Engineer: The target is bacterial Mini-ribonuclease 3, with this sequence: MEKEVDVALMSPLSLAYLGDALLEIYVRERVVMSGPYRIDVLHKKAVAYVNAYTQGQFYNRIEDRLTEEEVDVLKRGRNQKKKIPRNADMNAYRKSTGVEALFGYLYLMKREERLKELLSDFFRMVEGS

The starting binder is a nanobody: QVQLVESGGGLVRTGGSLRLSCAASGSIFGGDLRKWYRQAPGLQREWIATIFGKNIADYASSVEGRFTGSRENEETVYLYLNNLEPEDTAVYYCEVEEIFEGRYYWGQGTQVTVSS

Computed backbone of the complex, before any changes:
């Protein structure tokens, strides 16, 4: 009974709010598992993944490979009016919000395999694979 | 399930070189981490490299500059051991870690012996 909320109708900013945390957790797991790095090195590695410019690049990488449903979520997240950090690239920041909204959406829709596919592709992009 | 086979070890003189191979069979998700470890007699297992992409890897300081890792494809990675020293004598292990599934696999190892 508690799953009557229609995720497809959820605010894209709420989806991105969740997706931001999801991306952070998965990235931190990735860098922690990559090697026995000191904590300052772990922080620097994680920042290389979770920043607006990098996430904006991922947006460009995947846009043409998404389903219509996924593209809708991605673009609605990008199009949200949101306060932009001082000196931030507006296009990168908007695109990063779209990526976060997509991750939050897939998570809430319980599309675990699809989420893993996109996360793996994200890691490949950042890591030069 | 994933099966791993390391190969390419052997006996070599100081200053020599070897190429180790790690071949994984089975389903490998693209996010898998591929690592090399080694264990010398009486010592704890030592991480030596993590292979990310074709020419992208991180190395332990003890082998950086002498060892080079590469990925041929999703199944196979190499570790090129150059300018070998007696202290490099160890069993070398390959590991595949499936971060999303919480599983990891090890091979049986390949012996590298460096003589004076």
């Amino acid at each position: 009974m508690e799953k009557e909320v229609d995720v497809a109708l959820m605010s894209p900013l709420s989806l991105a709010y969740l997706g931001d945390a999801l991306l952070e957790i998965y990235v931190r797991e990735r860098v922690v598992m990559s090697g026995p790095y000191r904590i300052d090195v772990l922080h620097k590695k994680a920042v290389a993944y979770v920043n607006a410019y990098t996430q904006g690049q991922f947006y460009n990488r995947i846009e043409d490979r998404l389903t219509e449903e996924e593209v809708d979520v991605l673009k609605r997240g990008r199009n949200q009016k949101k306060k932009i950090p001082r000196n931030a690239d507006m296009n990168a920041y908007r695109k990063s919000t779209g990526v976060e909204a997509l991750f939050g959406y897939l998570y809430l829709m319980k599309r675990e395999e699809r989420l893993k596919e996109l996360l793996s592709d994200f890691f490949r992009m950042v890591e030069g694979s | 399930q994933v099966q791993l086979v390391e190969s390419g070890g052997g006996l070599v003189r100081t200053g020599g070189s070897l190429r180790l191979s790690c071949a994984a069979s089975g389903s490998i998700f693209g996010g898998d981490l591929r690592k090399w470890y080694r264990q010398a007699p009486g010592l704890q297992r030592e991480w030596i490299a993590t292979i990310f992409g074709k020419n992208i890897a991180d190395y332990a300081s003890s082998v950086e500059g002498r060892f080079t890792g590469s990925r041929e494809n999703e199944e196979t990675v190499y570790l090129y051991l150059n300018n070998l020293e007696p202290e490099d004598t160890a069993v070398y292990y390959c590991e595949v870690e499936e971060i999303f599934e919480g599983r990891y696999y090890w091979g049986q190892g390949t012996q590298v012996t460096v003589s004076s």

How does it sit on the target?

Analyst: All structures and binding effects here are computed predictions, not experimental measurements. Numbering is sequential along each chain, not an antibody scheme.

The nanobody covers a helical surface and an adjoining loop. In CDR1, L33 lies against target R30, M33 and S34, while K35 hydrogen-bonds to the target backbone. CDR2 reaches target S34 through T50 and F52, and target Y37 and K45 through D58. Framework W47 rests on target P36. In CDR3, I99 and F100 lie against the helices.

Engineer: Would G102→R leave the nanobody binding any differently from the starting design?

Analyst: Yes, it is predicted to bind more strongly. This CDR3 glycine has no lasting contact with the target, whereas arginine reaches a salt bridge with target E29. That charge pairing probably explains the gain, though binder K35 also settles against target S34. This variant becomes the parent sequence, on which further mutations are made.

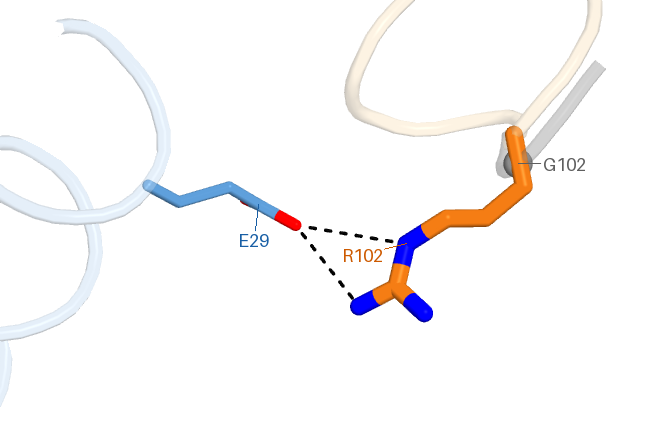
G102→R beside target E29, with the old side chain gray, the new one orange and target residues blue. Dashes in these pictures mark polar contacts in a single prediction; the text follows the consensus of the predictions, so the two can differ.

Engineer: Is complex formation favoured or disfavoured by T50→N?

Analyst: Strongly disfavoured in the prediction. Threonine in CDR2 fits against target S34 and hydrogen-bonds to its backbone. With asparagine, no reliable binding arrangement emerges. It is also polar, but its different reach and shape probably suit this close contact poorly. T50 stays.

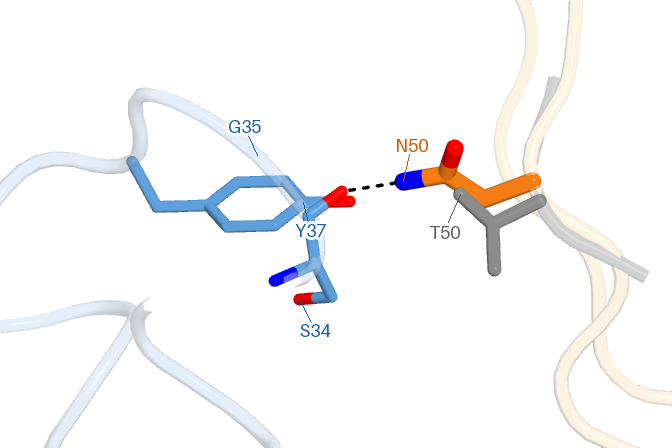
T50→N with target S34, G35 and Y37.

Engineer: Does K35→Y leave binding unchanged?

Analyst: No, predicted binding falls sharply. The binder's lysine donates a hydrogen bond to the backbone of target M33 and leans on target S34. The tyrosine variant cannot be placed with confidence, suggesting that a rigid ring cannot stand in for a flexible chain tipped with an amine. K35 stays.

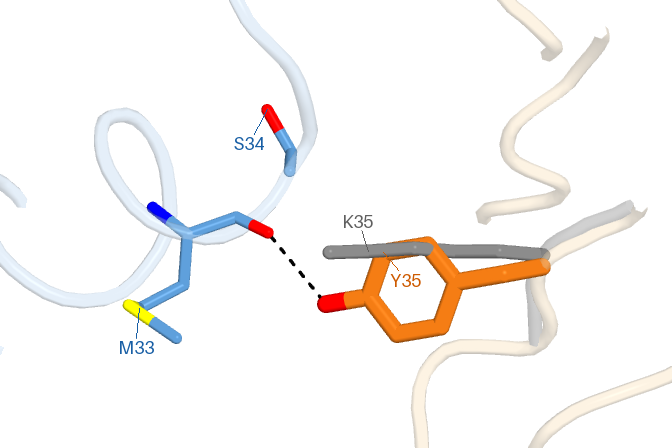
K35→Y with target M33 and S34.

Engineer: How would E97→G change the interaction?

Analyst: It likely wouldn't change the predicted strength. Glycine gives up this CDR3 glutamate's contact with target M33. Binder K35 also loses touch with target S34, and binder I99 with target R30. These contacts seem dispensable, but nothing is gained, so E97 remains.

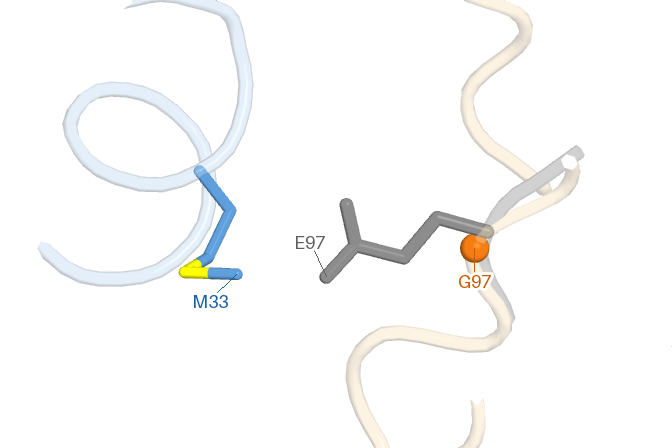
E97→G with target M33.

Engineer: What verdict would you give I99→Y?

Analyst: Unfavourable; predicted binding goes down. Isoleucine in CDR3 touches target E29, R30 and M33. Tyrosine trades M33 for target F123 and adds hydrogen bonds to target E29 and the backbone of target Y26 and R30. Perhaps those bonds fail to repay the cost of taking its hydroxyl out of water. The mutation is dropped.

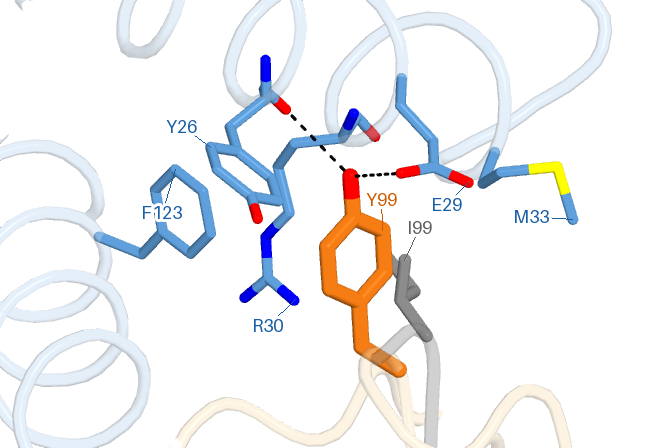
I99→Y with target Y26, E29, R30, M33 and F123.

Engineer: Does K35→T weaken or strengthen the binder's grip?

Analyst: It greatly weakens the modelled grip, leaving no dependable pose. Threonine can donate a hydrogen bond, but is probably too short to reach the backbone of target M33. Taken with the tyrosine result, this suggests that lysine's reach, flexibility or charge matters, and it is retained.

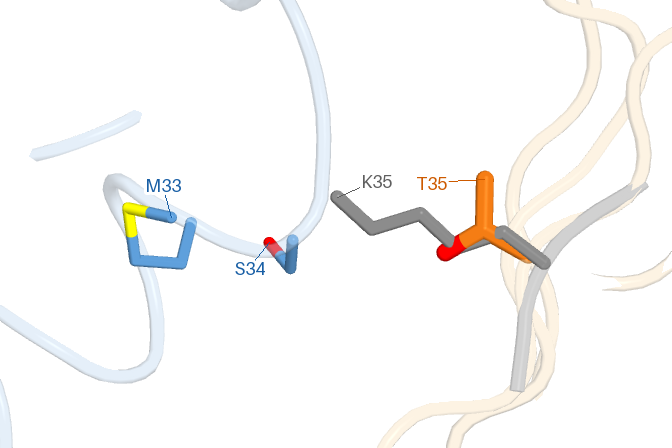
K35→T with target M33 and S34.

Engineer: Would G31→S bind any differently from the parent sequence?

Analyst: No, essentially no differently in the prediction. This CDR1 position keeps its backbone hydrogen bond to target R30, and serine adds contact with target S120. That may be offset elsewhere, as binder E74 loses its salt bridge to target R124 and binder I99 its contact with target R30. G31 stays.

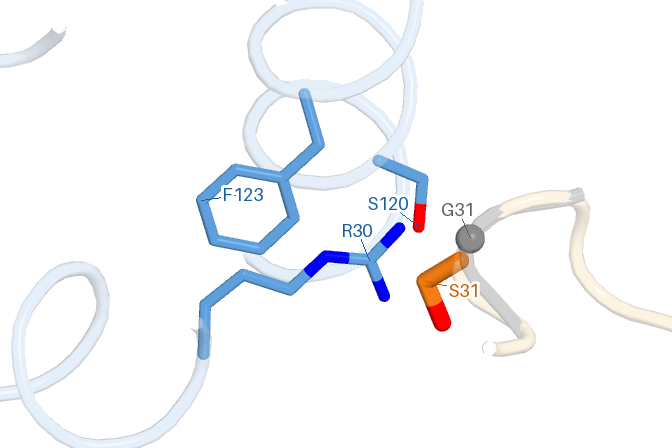
G31→S with target R30, S120 and F123.

Engineer: Is complex formation favoured or disfavoured by R102→D?

Analyst: Heavily disfavoured, by prediction, with no trustworthy bound structure. Aspartate removes the salt bridge to target E29 and would bring a negative charge near that glutamate. Repulsion is a plausible reason, consistent with arginine's advantage over glycine. R102 is kept.

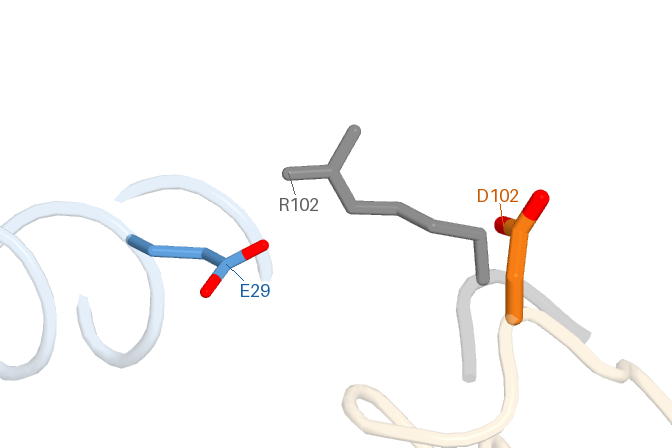
R102→D with target E29.

Engineer: Does G31→L leave binding unchanged?

Analyst: No, computed binding goes down. Leucine presses against target R30 and F123, and the backbone hydrogen bond to R30 disappears, although binder F52 gains one to target S129. The branched side chain may fit awkwardly, but the contacts do not settle the cause. Glycine remains.

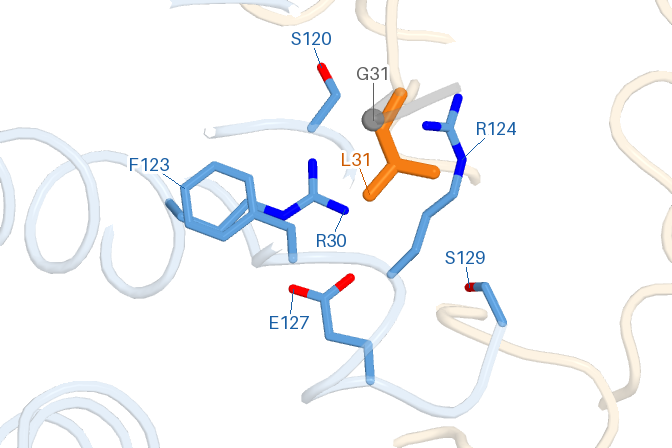
G31→L with target R30, S120, F123, R124, E127 and S129.

Engineer: How would D58→S change the interaction?

Analyst: It is expected to weaken it severely. The CDR2 aspartate lies against target Y37, hydrogen-bonds to it and forms a salt bridge with target K45. The serine variant has no convincing placement, probably because a shorter, neutral side chain cannot serve both partners. D58 stays.

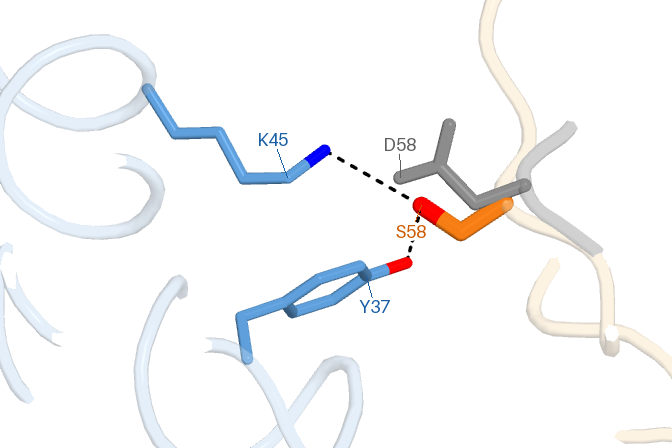
D58→S with target Y37 and K45.

Engineer: What is your verdict on F100→Q?

Analyst: Very unfavourable; predicted binding drops steeply. The CDR3 phenylalanine nestles among target Y26, K116 and L119, where a ring and hydrocarbon chains offer a nonpolar surface. Polar glutamine presumably cannot replace that packing, and the binder's position becomes uncertain. F100 is retained.

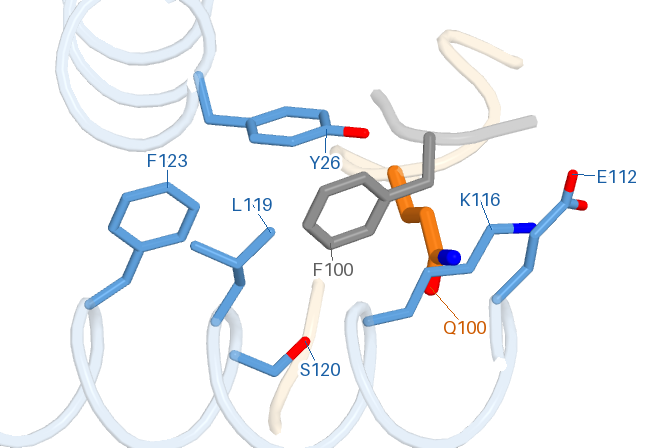
F100→Q, overlaid on the parent sequence's pose, with target Y26, E112, K116, L119, S120 and F123.

Engineer: Does E97→D weaken or strengthen the grip?

Analyst: Neither, the modelled grip is essentially unchanged. The shorter aspartate only grazes target M33, where glutamate rests against it. As with glycine, that contact appears to contribute little. The parent sequence keeps E97.

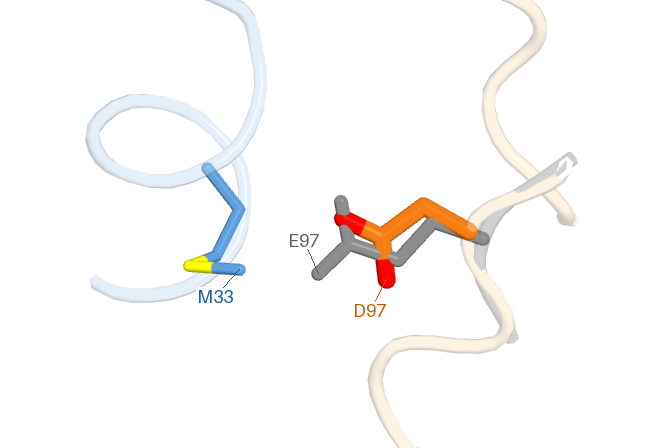
E97→D with target M33.

Engineer: Would L33→F make the nanobody bind any differently?

Analyst: Yes, more weakly, according to the prediction. Phenylalanine meets target R30, M33 and S34 just as leucine does, but binder E74 loses its salt bridge with target R124. The larger ring in CDR1 may nudge the binder out of its fit. L33 stays.

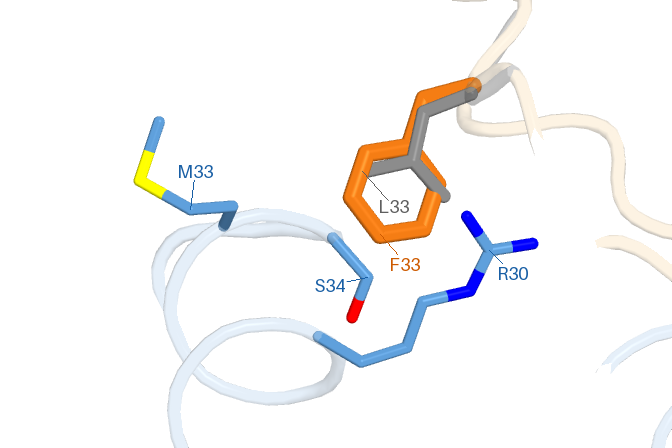
Binder L33→F with target R30, M33 and S34.

Engineer: Is complex formation favoured or disfavoured by G31→D?

Analyst: Neither; predicted formation is about the same. Aspartate preserves the backbone hydrogen bond to target R30 without forming a salt bridge to it. Binder E74 again parts from target R124, so that loss alone need not be costly. The mutation is not carried forward.

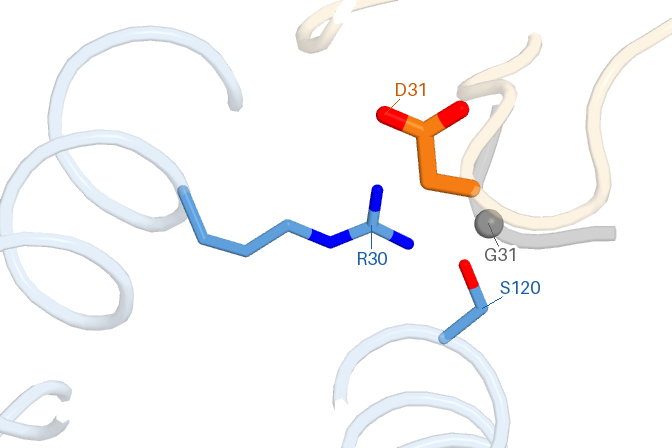
G31→D with target R30 and S120.

Engineer: Does I56→M leave binding unchanged?

Analyst: Yes, essentially unchanged as computed. Isoleucine in CDR2 only brushes target E127 and G128, while methionine makes fuller contact with E127. A nonpolar chain against a charged residue near the target's end probably offers little. I56 remains.

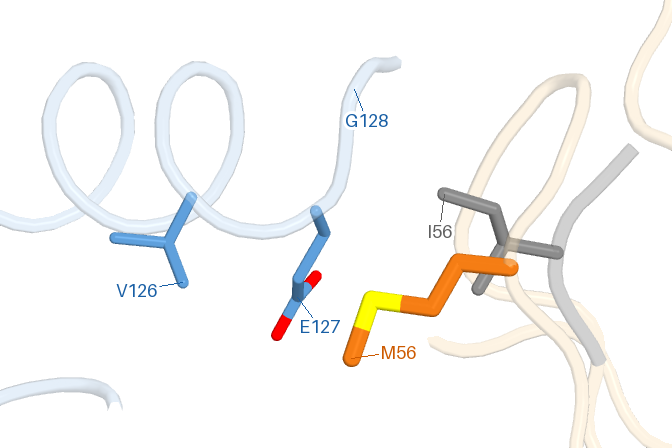
I56→M with target V126, E127 and G128.

Engineer: How would G31→R change the interaction?

Analyst: It likely wouldn't change the expected strength. Arginine forms a salt bridge with target E113 and lies along target K116, but the backbone hydrogen bond to target R30 is lost. The gains and the loss may cancel, and G31 stays.

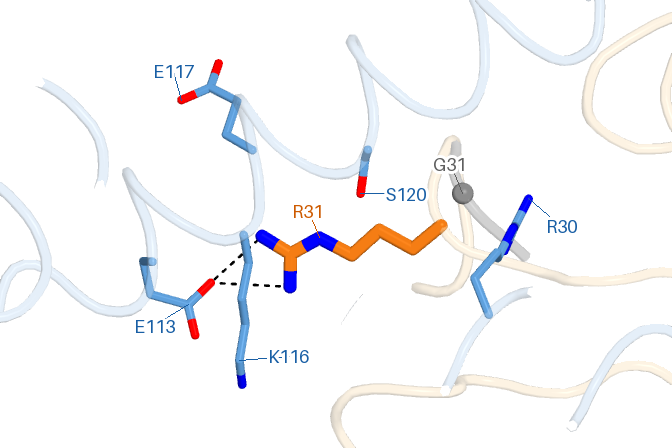
G31→R with target R30, E113, K116, E117 and S120.

Engineer: What verdict would you give I99→F?

Analyst: Favourable; predicted binding goes up. Phenylalanine keeps contact with target E29 and R30 and exchanges target M33 for F123, an aromatic partner. Tyrosine reaches those same residues yet fares worse, which suggests that the site welcomes the ring and penalises the hydroxyl. This variant becomes the parent sequence.

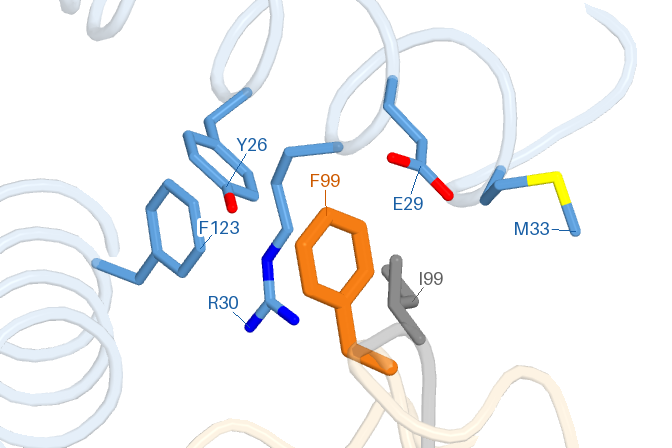
I99→F with target Y26, E29, R30, M33 and F123.

Engineer: On this parent sequence, does G31→S weaken or strengthen the grip?

Analyst: Neither, the predicted grip holds about level. Serine again keeps the backbone hydrogen bond to target R30 and touches target S120. Neighbouring binder G30, however, loses its own backbone hydrogen bond to S120, possibly an even trade. Glycine is kept.

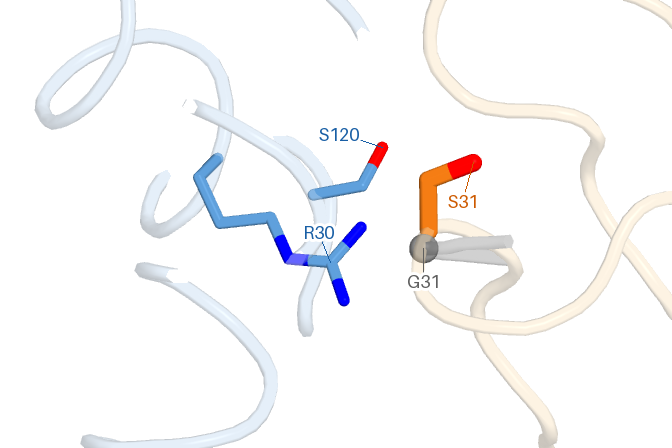
G31→S with target R30 and S120.

Engineer: Which design is best overall?

Analyst: G102→R/I99→F, which has a confidently modelled interface and is predicted to bind far better than the starting design: QVQLVESGGGLVRTGGSLRLSCAASGSIFGGDLRKWYRQAPGLQREWIATIFGKNIADYASSVEGRFTGSRENEETVYLYLNNLEPEDTAVYYCEVEEFFERRYYWGQGTQVTVSS

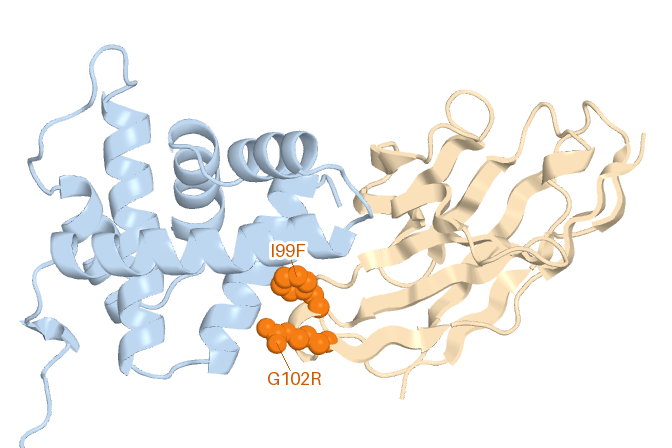
The whole final complex, with the target pale blue, the binder pale orange and the side chains from G102→R/I99→F as orange spheres.

Engineer: What does this target want from a binder?

Analyst: In CDR3, the predictions favour nonpolar rings, with F99 against target E29, R30 and F123, and F100 against target Y26, K116 and L119. They also favour a positive charge, R102, opposite target E29. Around the end of the target helix, they favour precisely sized polar groups: binder K35 and T50 for the backbone of target M33 and S34, and acidic binder D58 for target Y37 and K45. At binder position 33, leucine is preferred to phenylalanine.

Binder positions 56 and 97 tolerate the mutations tried without predicted gain, as does 31 except for leucine. The predictions argue against a hydroxyl on the ring at binder position 99, a polar replacement at 100, a negative charge at 102, and disturbing K35, T50 or D58.